Substitutions in a minibinder against a SET domain-containing protein

The target, a SET domain-containing protein from Hyphomicrobiales (possibly one domain of it): MMRPEAQWPPVVNSMKNIPMVSTGEHMMVSKIFDRSNVVYVRNVPGKGRGVFANVPFKVGDLIESAPTWGFDKVAGSLVDKTGLFEYYFVRQGRKHEKAPATGYVVFGFISIVNHSLKPNARIVWADEESGAWASIVAIRDISADEEITHRYTNISAYPLHINFVE

The starting binder, 69 residues long: QHITIPGLTEGANAAIRRYVKRALAGEEASPEEVLELMPDLSPEDRRQLADFIRKYGPEVARRAEEARQ

Folding the sequences together gives this model.
Amino acid sequence: MMRPEAQWPPVVNSMKNIPMVSTGEHMMVSKIFDRSNVVYVRNVPGKGRGVFANVPFKVGDLIESAPTWGFDKVAGSLVDKTGLFEYYFVRQGRKHEKAPATGYVVFGFISIVNHSLKPNARIVWADEESGAWASIVAIRDISADEEITHRYTNISAYPLHINFVE
Amino acid sequence: QHITIPGLTEGANAAIRRYVKRALAGEEASPEEVLELMPDLSPEDRRQLADFIRKYGPEVARRAEEARQ
Repeated sequence: MMRPEAQWPPVVNSMKNIPMVSTGEHMMVSKIFDRSNVVYVRNVPGKGRGVFANVPFKVGDLIESAPTWGFDKVAGSLVDKTGLFEYYFVRQGRKHEKAPATGYVVFGFISIVNHSLKPNARIVWADEESGAWASIVAIRDISADEEITHRYTNISAYPLHINFVE
Repeated sequence: QHITIPGLTEGANAAIRRYVKRALAGEEASPEEVLELMPDLSPEDRRQLADFIRKYGPEVARRAEEARQ
């Protein structure tokens, strides 16, 4: 049973910056990432939503780094029965790892980034103590208001002679 | 947003994307096992997926293994 959609309150005070550092006590916690307003989301005709640059990026710039949830084959069989299958990622180059996660949900704008055959960004993975993280990094200069795109891994497994549309 | 093969239904295309994604994840499944994972497909969507797997399954598996390198 789906919960009824609640009315969203107006977004206020989210623009107010409050220092995150609270005390003079020594904190040995490394910052992993905080949100910046360097990207935005809007509808792309015929493609659903897309992610766009809010500032210029240069080749090599980090666009976003986001935490993930990795799931095993059992959880994956359940996820695959939902629309979430269209949004999770599969990592490549892990054949040597014993019992790797079947897939990853990325909690960031990365999950909304559209595919292109001529992308301006790519996904980079890092395994941290807190879990796997996905980052999206510019591979070309990107102007403000340009759509950020990457190459879906899936396209590499499609038969070469099949015509398809992005 | 989604890879689409012209001439197939949207339901079949979604099923094929799921099949390819599972192959990339290293899932080994017979064609029948793949179809059983998707019990709610319409008869046409199921037929199109089954035909795709029969025709292209070995190539998809080979490419998925190469991509996992």

The binder's first helix lies across target Asp80, Phe85, Tyr88 and Asn154. Its N-terminal loop runs beside target Phe164 and Val165, and its third helix covers the stretch around target Pro159. Every structure and binding outcome here is a computed prediction, and nothing has been measured. Each round alters the parent, meaning the best design so far.

1. If you tried K21P and E27D in the binder, what outcome for binding would you anticipate? A predicted decline. In the parent, binder Lys21 hydrogen-bonds to the backbone of target Phe85 and Tyr88, and binder Glu27 rests on target Lys73. The variant cannot be placed reliably. Proline lacks lysine's amino group and tends to disrupt helices, so it is the likelier culprit, though the two substitutions are not separated.

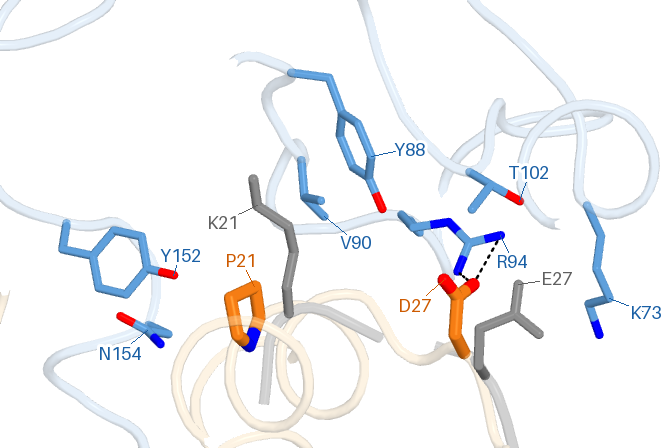
K21P and E27D near target Lys73, Tyr88 and Asn154, with old side chains gray, new ones orange and target residues blue. The close-ups each come from a single predicted structure, whose polar contacts are dashed; the text goes by what most predictions agree on, which may be fewer bonds.

2. Do I16V and Y56H favour or disfavour binding to the target? They do neither, according to the prediction. Binder Val16 keeps isoleucine's contact with target Tyr158. Binder His56 still touches target Pro159 but gives up tyrosine's contacts with His161 and Ile162. Elsewhere, the binder's N-terminal contacts shift and its Arg17 loses a salt bridge to target Glu86. The parent stays.

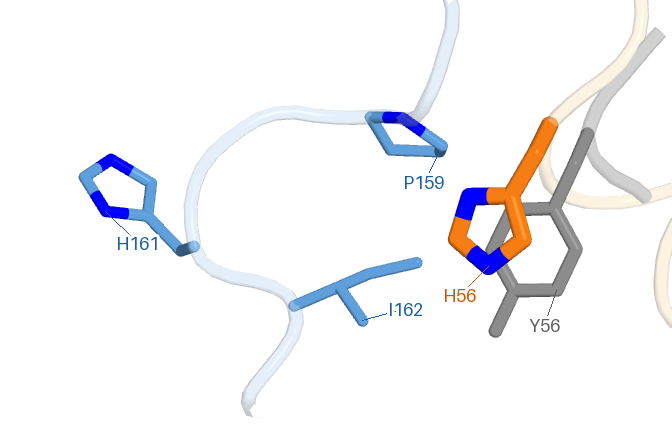
Y56H beside target Pro159, His161 and Ile162.

3. Does the R18E variant weaken or strengthen the association of the binder with the target? It is predicted to weaken it. Binder Arg18, in the first helix, hydrogen-bonds to the backbone of target Asp80 and lies against Asp80 and Phe85. With glutamate, no trustworthy complex emerges. A negative charge probably sits poorly between an acidic side chain and an aromatic ring.

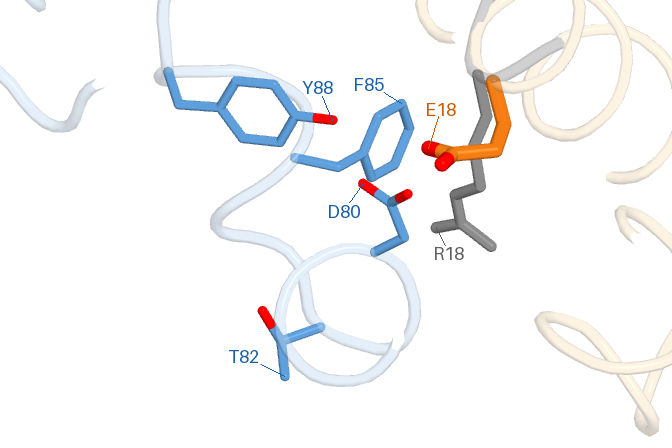
R18E, overlaid on the parent's pose, with target Asp80, Thr82 and Phe85.

4. Is binding to the target worse or better with P6S and M38Q? Better, as modelled, and both are carried forward. Binder Pro6 only grazes target Asn163, Phe164 and Val165, whereas Ser6 forms a backbone-to-backbone hydrogen bond with Asn163. Serine has the backbone NH that proline lacks, which plausibly helps the loop pair with the target's tail. Neither Met38 nor Gln38 of the binder holds a steady target contact here, but neither substitution is tested alone, so the credit belongs to the pair.

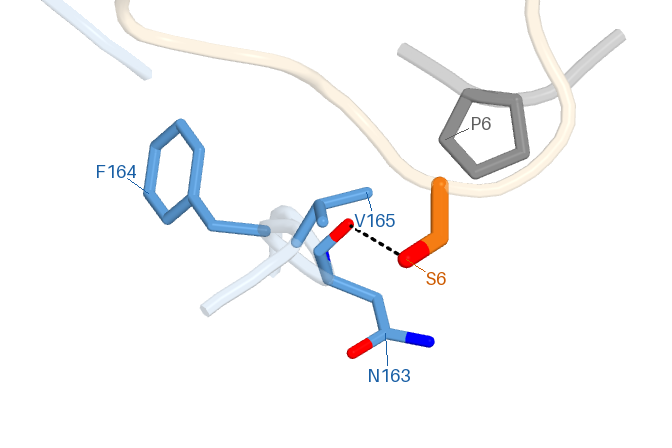
P6S alongside target Asn163, Phe164 and Val165.

5. What outcome for binding would you anticipate from V20L and L24A? A steep predicted decline. These binder positions lie one helical turn apart, with Val20 against target Asn154 and Tyr158, and Leu24 against Asn154 and Ala157. The variant has no dependable placement. Enlarging one side chain while trimming its neighbour may spoil a close fit, although this round cannot apportion the blame.

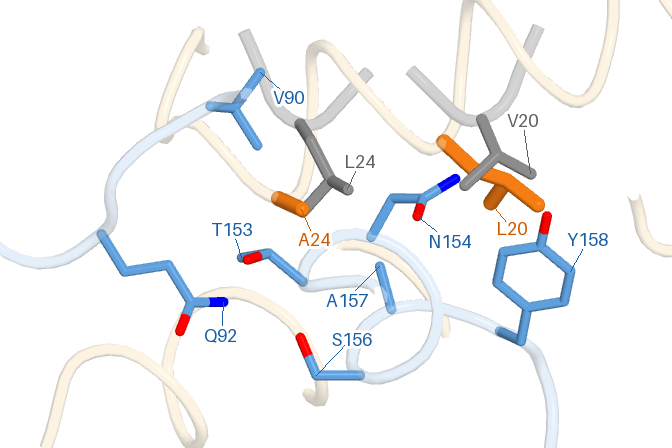
V20L and L24A facing target Asn154, Ala157 and Tyr158.

6. Does E27W favour or disfavour binding to the target? In this prediction it does neither. Binder Glu27, in the loop after the first helix, touches target Lys73, and Trp27 does the same. The larger ring finds no additional partner in this model, and the parent is retained.

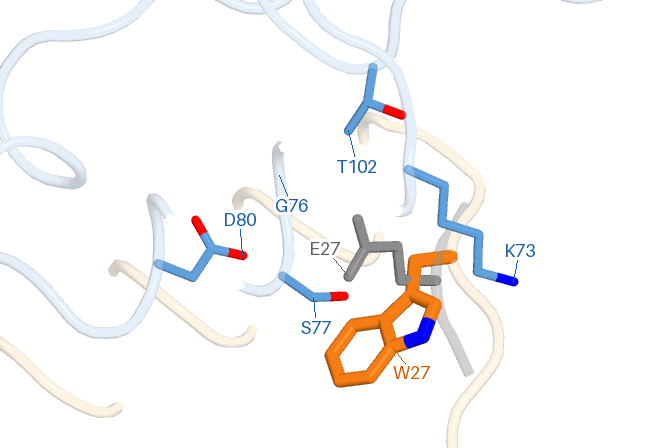
E27W near target Lys73, Gly76 and Thr102.

7. Does R63T weaken or strengthen the association with the target? It weakens it greatly in the computation. From the third helix, binder Arg63 hydrogen-bonds to the backbone of target Ser156 and Tyr158 and leans on Ala157 and Leu160. Thr63 packs against and hydrogen-bonds to Ala157 alone. Threonine appears too short to span this stretch of target.

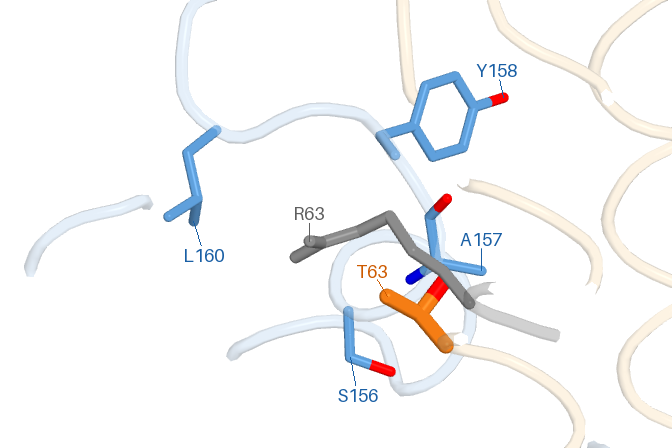
R63T with target Ser156, Ala157, Tyr158 and Leu160.

8. Is binding worse or better with R18L? It is predicted to be much better, and this variant becomes the parent. Binder Leu18 gives up arginine's hydrogen bond to the backbone of target Asp80 and packs against both Asp80 and Phe85. Binder Leu37 also comes to touch Asp80, and binder His2 and Ala25 pick up target Tyr87 and Val90. Together with the glutamate result, this suggests that the patch beside Phe85 suits a nonpolar side chain better than either charge.

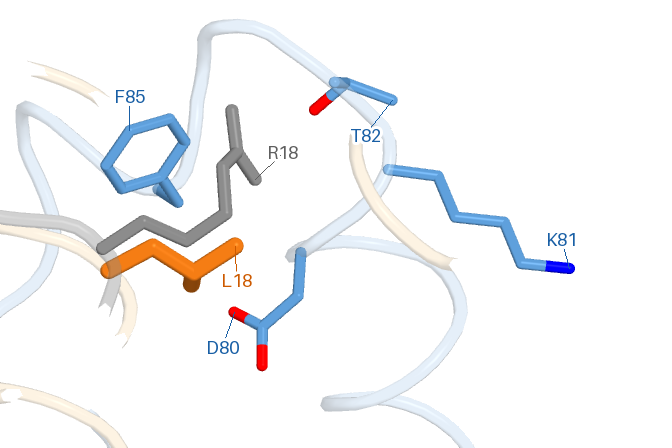
R18L next to target Asp80, Lys81 and Phe85.

9. If you tried F52Y, what would you expect for binding? Essentially no predicted change. Binder Phe52, in the third helix, sits on target Pro159, while Tyr52 only brushes Tyr158 and Pro159. The added hydroxyl finds no hydrogen bond with the target, and the looser contact seems to cost little. Phe52 stays.

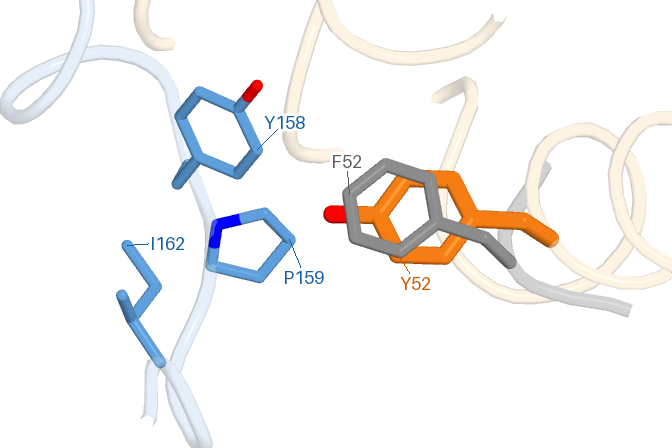
F52Y near target Tyr158, Pro159 and Ile162.

10. Does A64Y favour or disfavour binding? It is predicted to disfavour it strongly. Binder Ala64, in the third helix, is only just in reach of target Gln92 and Ala157, and the tyrosine variant yields no reliable complex. The ring may crowd the interface or disturb the binder's own helices. A lightly touching residue does not necessarily have room to grow.

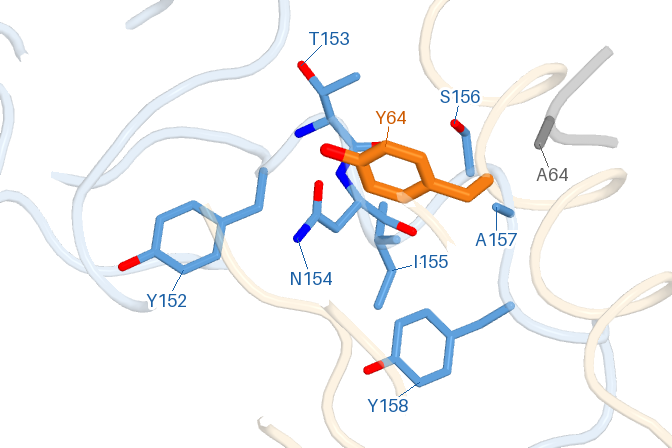
A64Y, overlaid on the parent's pose, with target residues Tyr152 through Tyr158.

11. Does the Y56R variant weaken or strengthen the association? It does neither in the model, so the parent stands. Binder Tyr56 touches target Pro159 and Ile162, and Arg56 keeps only Pro159. Histidine did likewise in round 2, which suggests that this position tolerates varied side chains and that its Ile162 contact is dispensable.

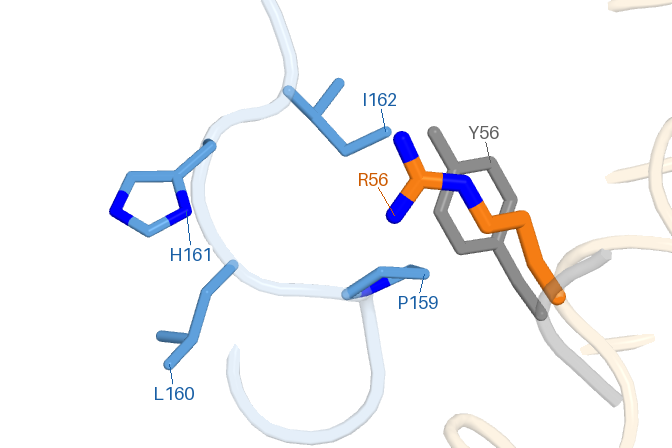
Y56R beside target Pro159, His161 and Ile162.

12. Is binding worse or better with I3V? Neither; predicted binding is about unchanged. Binder Ile3, in the N-terminal loop, nestles among target Tyr152, Asn154, Ile155, Tyr158 and Phe164. Val3 loses Asn154 and Ile155, gains His115 and keeps all three aromatic partners. Either branched nonpolar side chain seems to serve this pocket, and Ile3 is kept.

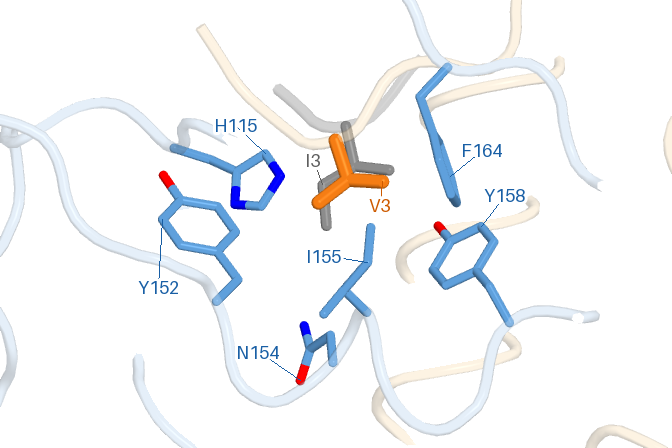
I3V among target His115, Tyr152, Tyr158 and Phe164.

13. What outcome for binding would you anticipate with R63S? A large predicted decline. In this parent, binder Arg63 lies against target Ala157 and Leu160, and with serine the binder's position becomes uncertain. Two short polar replacements have now fared badly. Since Arg63 shows no hydrogen bonds to the target in this parent, its length may matter at least as much as its charged tip.

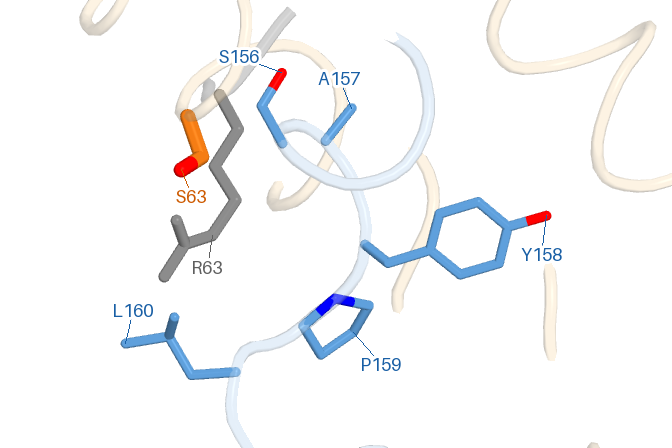
R63S, overlaid on the parent's pose, with target Ser156, Ala157 and Leu160.

14. Does E27W, made in the Leu18 parent, favour or disfavour binding? It favours predicted binding and is carried forward. Binder Glu27 here touches target Lys73 and hydrogen-bonds to Thr102. Trp27 trades that bond for broad packing against Phe71, Asp72, Lys73, Gly76 and Thr102. The same substitution was neutral in round 6, when it reached only Lys73. The two parents differ only at position 18, so Leu18 may seat the binder in a way that lets the ring settle in.

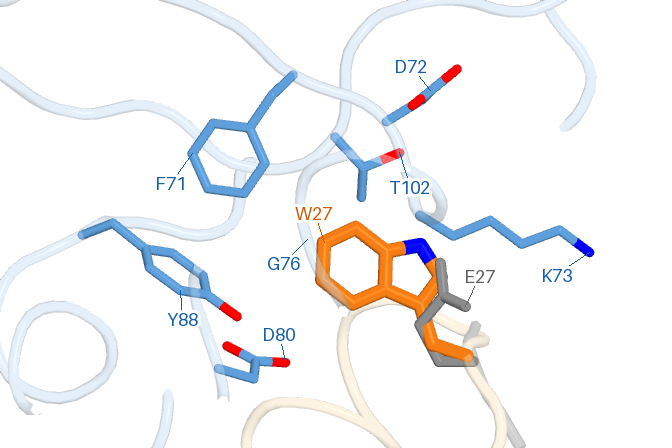
E27W with target Phe71, Asp72, Lys73, Gly76 and Thr102.

15. Does V20L alone weaken or strengthen the association? It is computed to weaken it sharply. Binder Val20 touches target Asn154 and Tyr158, while Leu20 keeps Tyr158 but exchanges Asn154 for Ala157. Binder Ile3 also loses Asn154, and binder Ile16 loses Tyr158. The longer side chain probably pushes the first helix out of its close fit. V20L could therefore account for round 5, leaving the effect of L24A unknown.

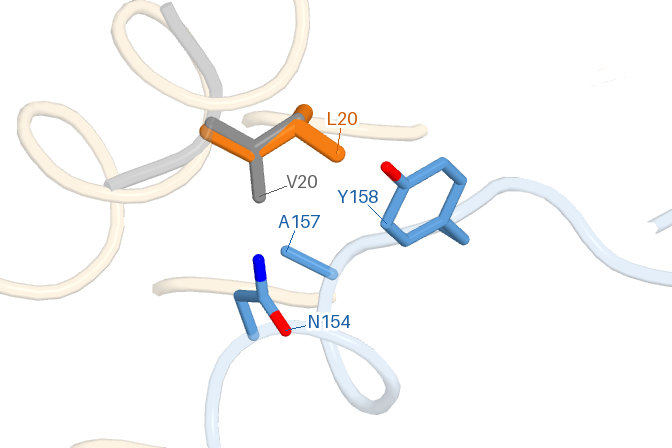
V20L against target Asn154, Ala157 and Tyr158.

16. Is binding worse or better with H2Y and L18R? Much worse, by prediction. Binder His2 touches target Glu86 and Tyr87, but Tyr2 keeps only Glu86. Binder Arg18 regains its hydrogen bond to the backbone of target Asp80 while losing leucine's packing on that residue, and binder Trp27 slips away from target Phe71 and Asp72. Round 8 makes the return to arginine the likely main cause, though H2Y may contribute.

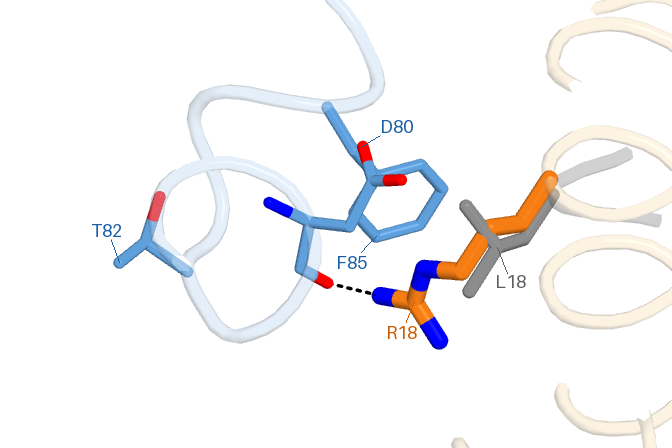
L18R beside target Asp80, Thr82 and Phe85.

The best design overall comes from round 14 and carries P6S, R18L, E27W and M38Q. It is predicted to bind far better than the starting binder, with a confidently modelled interface in which binder Gln38 now touches target Phe85 and hydrogen-bonds to the backbone of Asp80.

Its sequence is: QHITISGLTEGANAAIRLYVKRALAGWEASPEEVLELQPDLSPEDRRQLADFIRKYGPEVARRAEEARQ

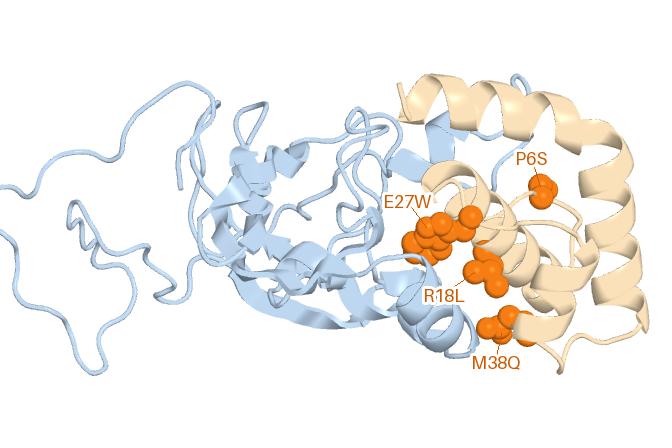
The whole final complex, with the target pale blue, the binder pale orange and the side chains that differ from the start as orange spheres.

Against this target, the predictions favour a closely fitted first helix. That means nonpolar leucine at binder position 18 beside target Phe85, and compact valine at 20 against target Asn154 and Tyr158. Binder Lys21, which bonds to the target backbone, and Leu24 look worth keeping, although each was changed only in a pair. With Leu18 present, tryptophan at binder position 27 adds a broad contact around target Lys73.

On the flanks, the models favour long arginine at binder position 63 across target Ala157 and Leu160, small alanine at 64, and isoleucine or valine at 3 in the target's aromatic pocket. Binder Ser6, introduced together with Gln38, supplies backbone pairing with target Asn163. Binder positions 16, 52 and 56 tolerate the replacements tried. The predictions argue against a charge at binder position 18, extra bulk at 20 or 64, a short side chain at 63 and, less certainly, proline at 21.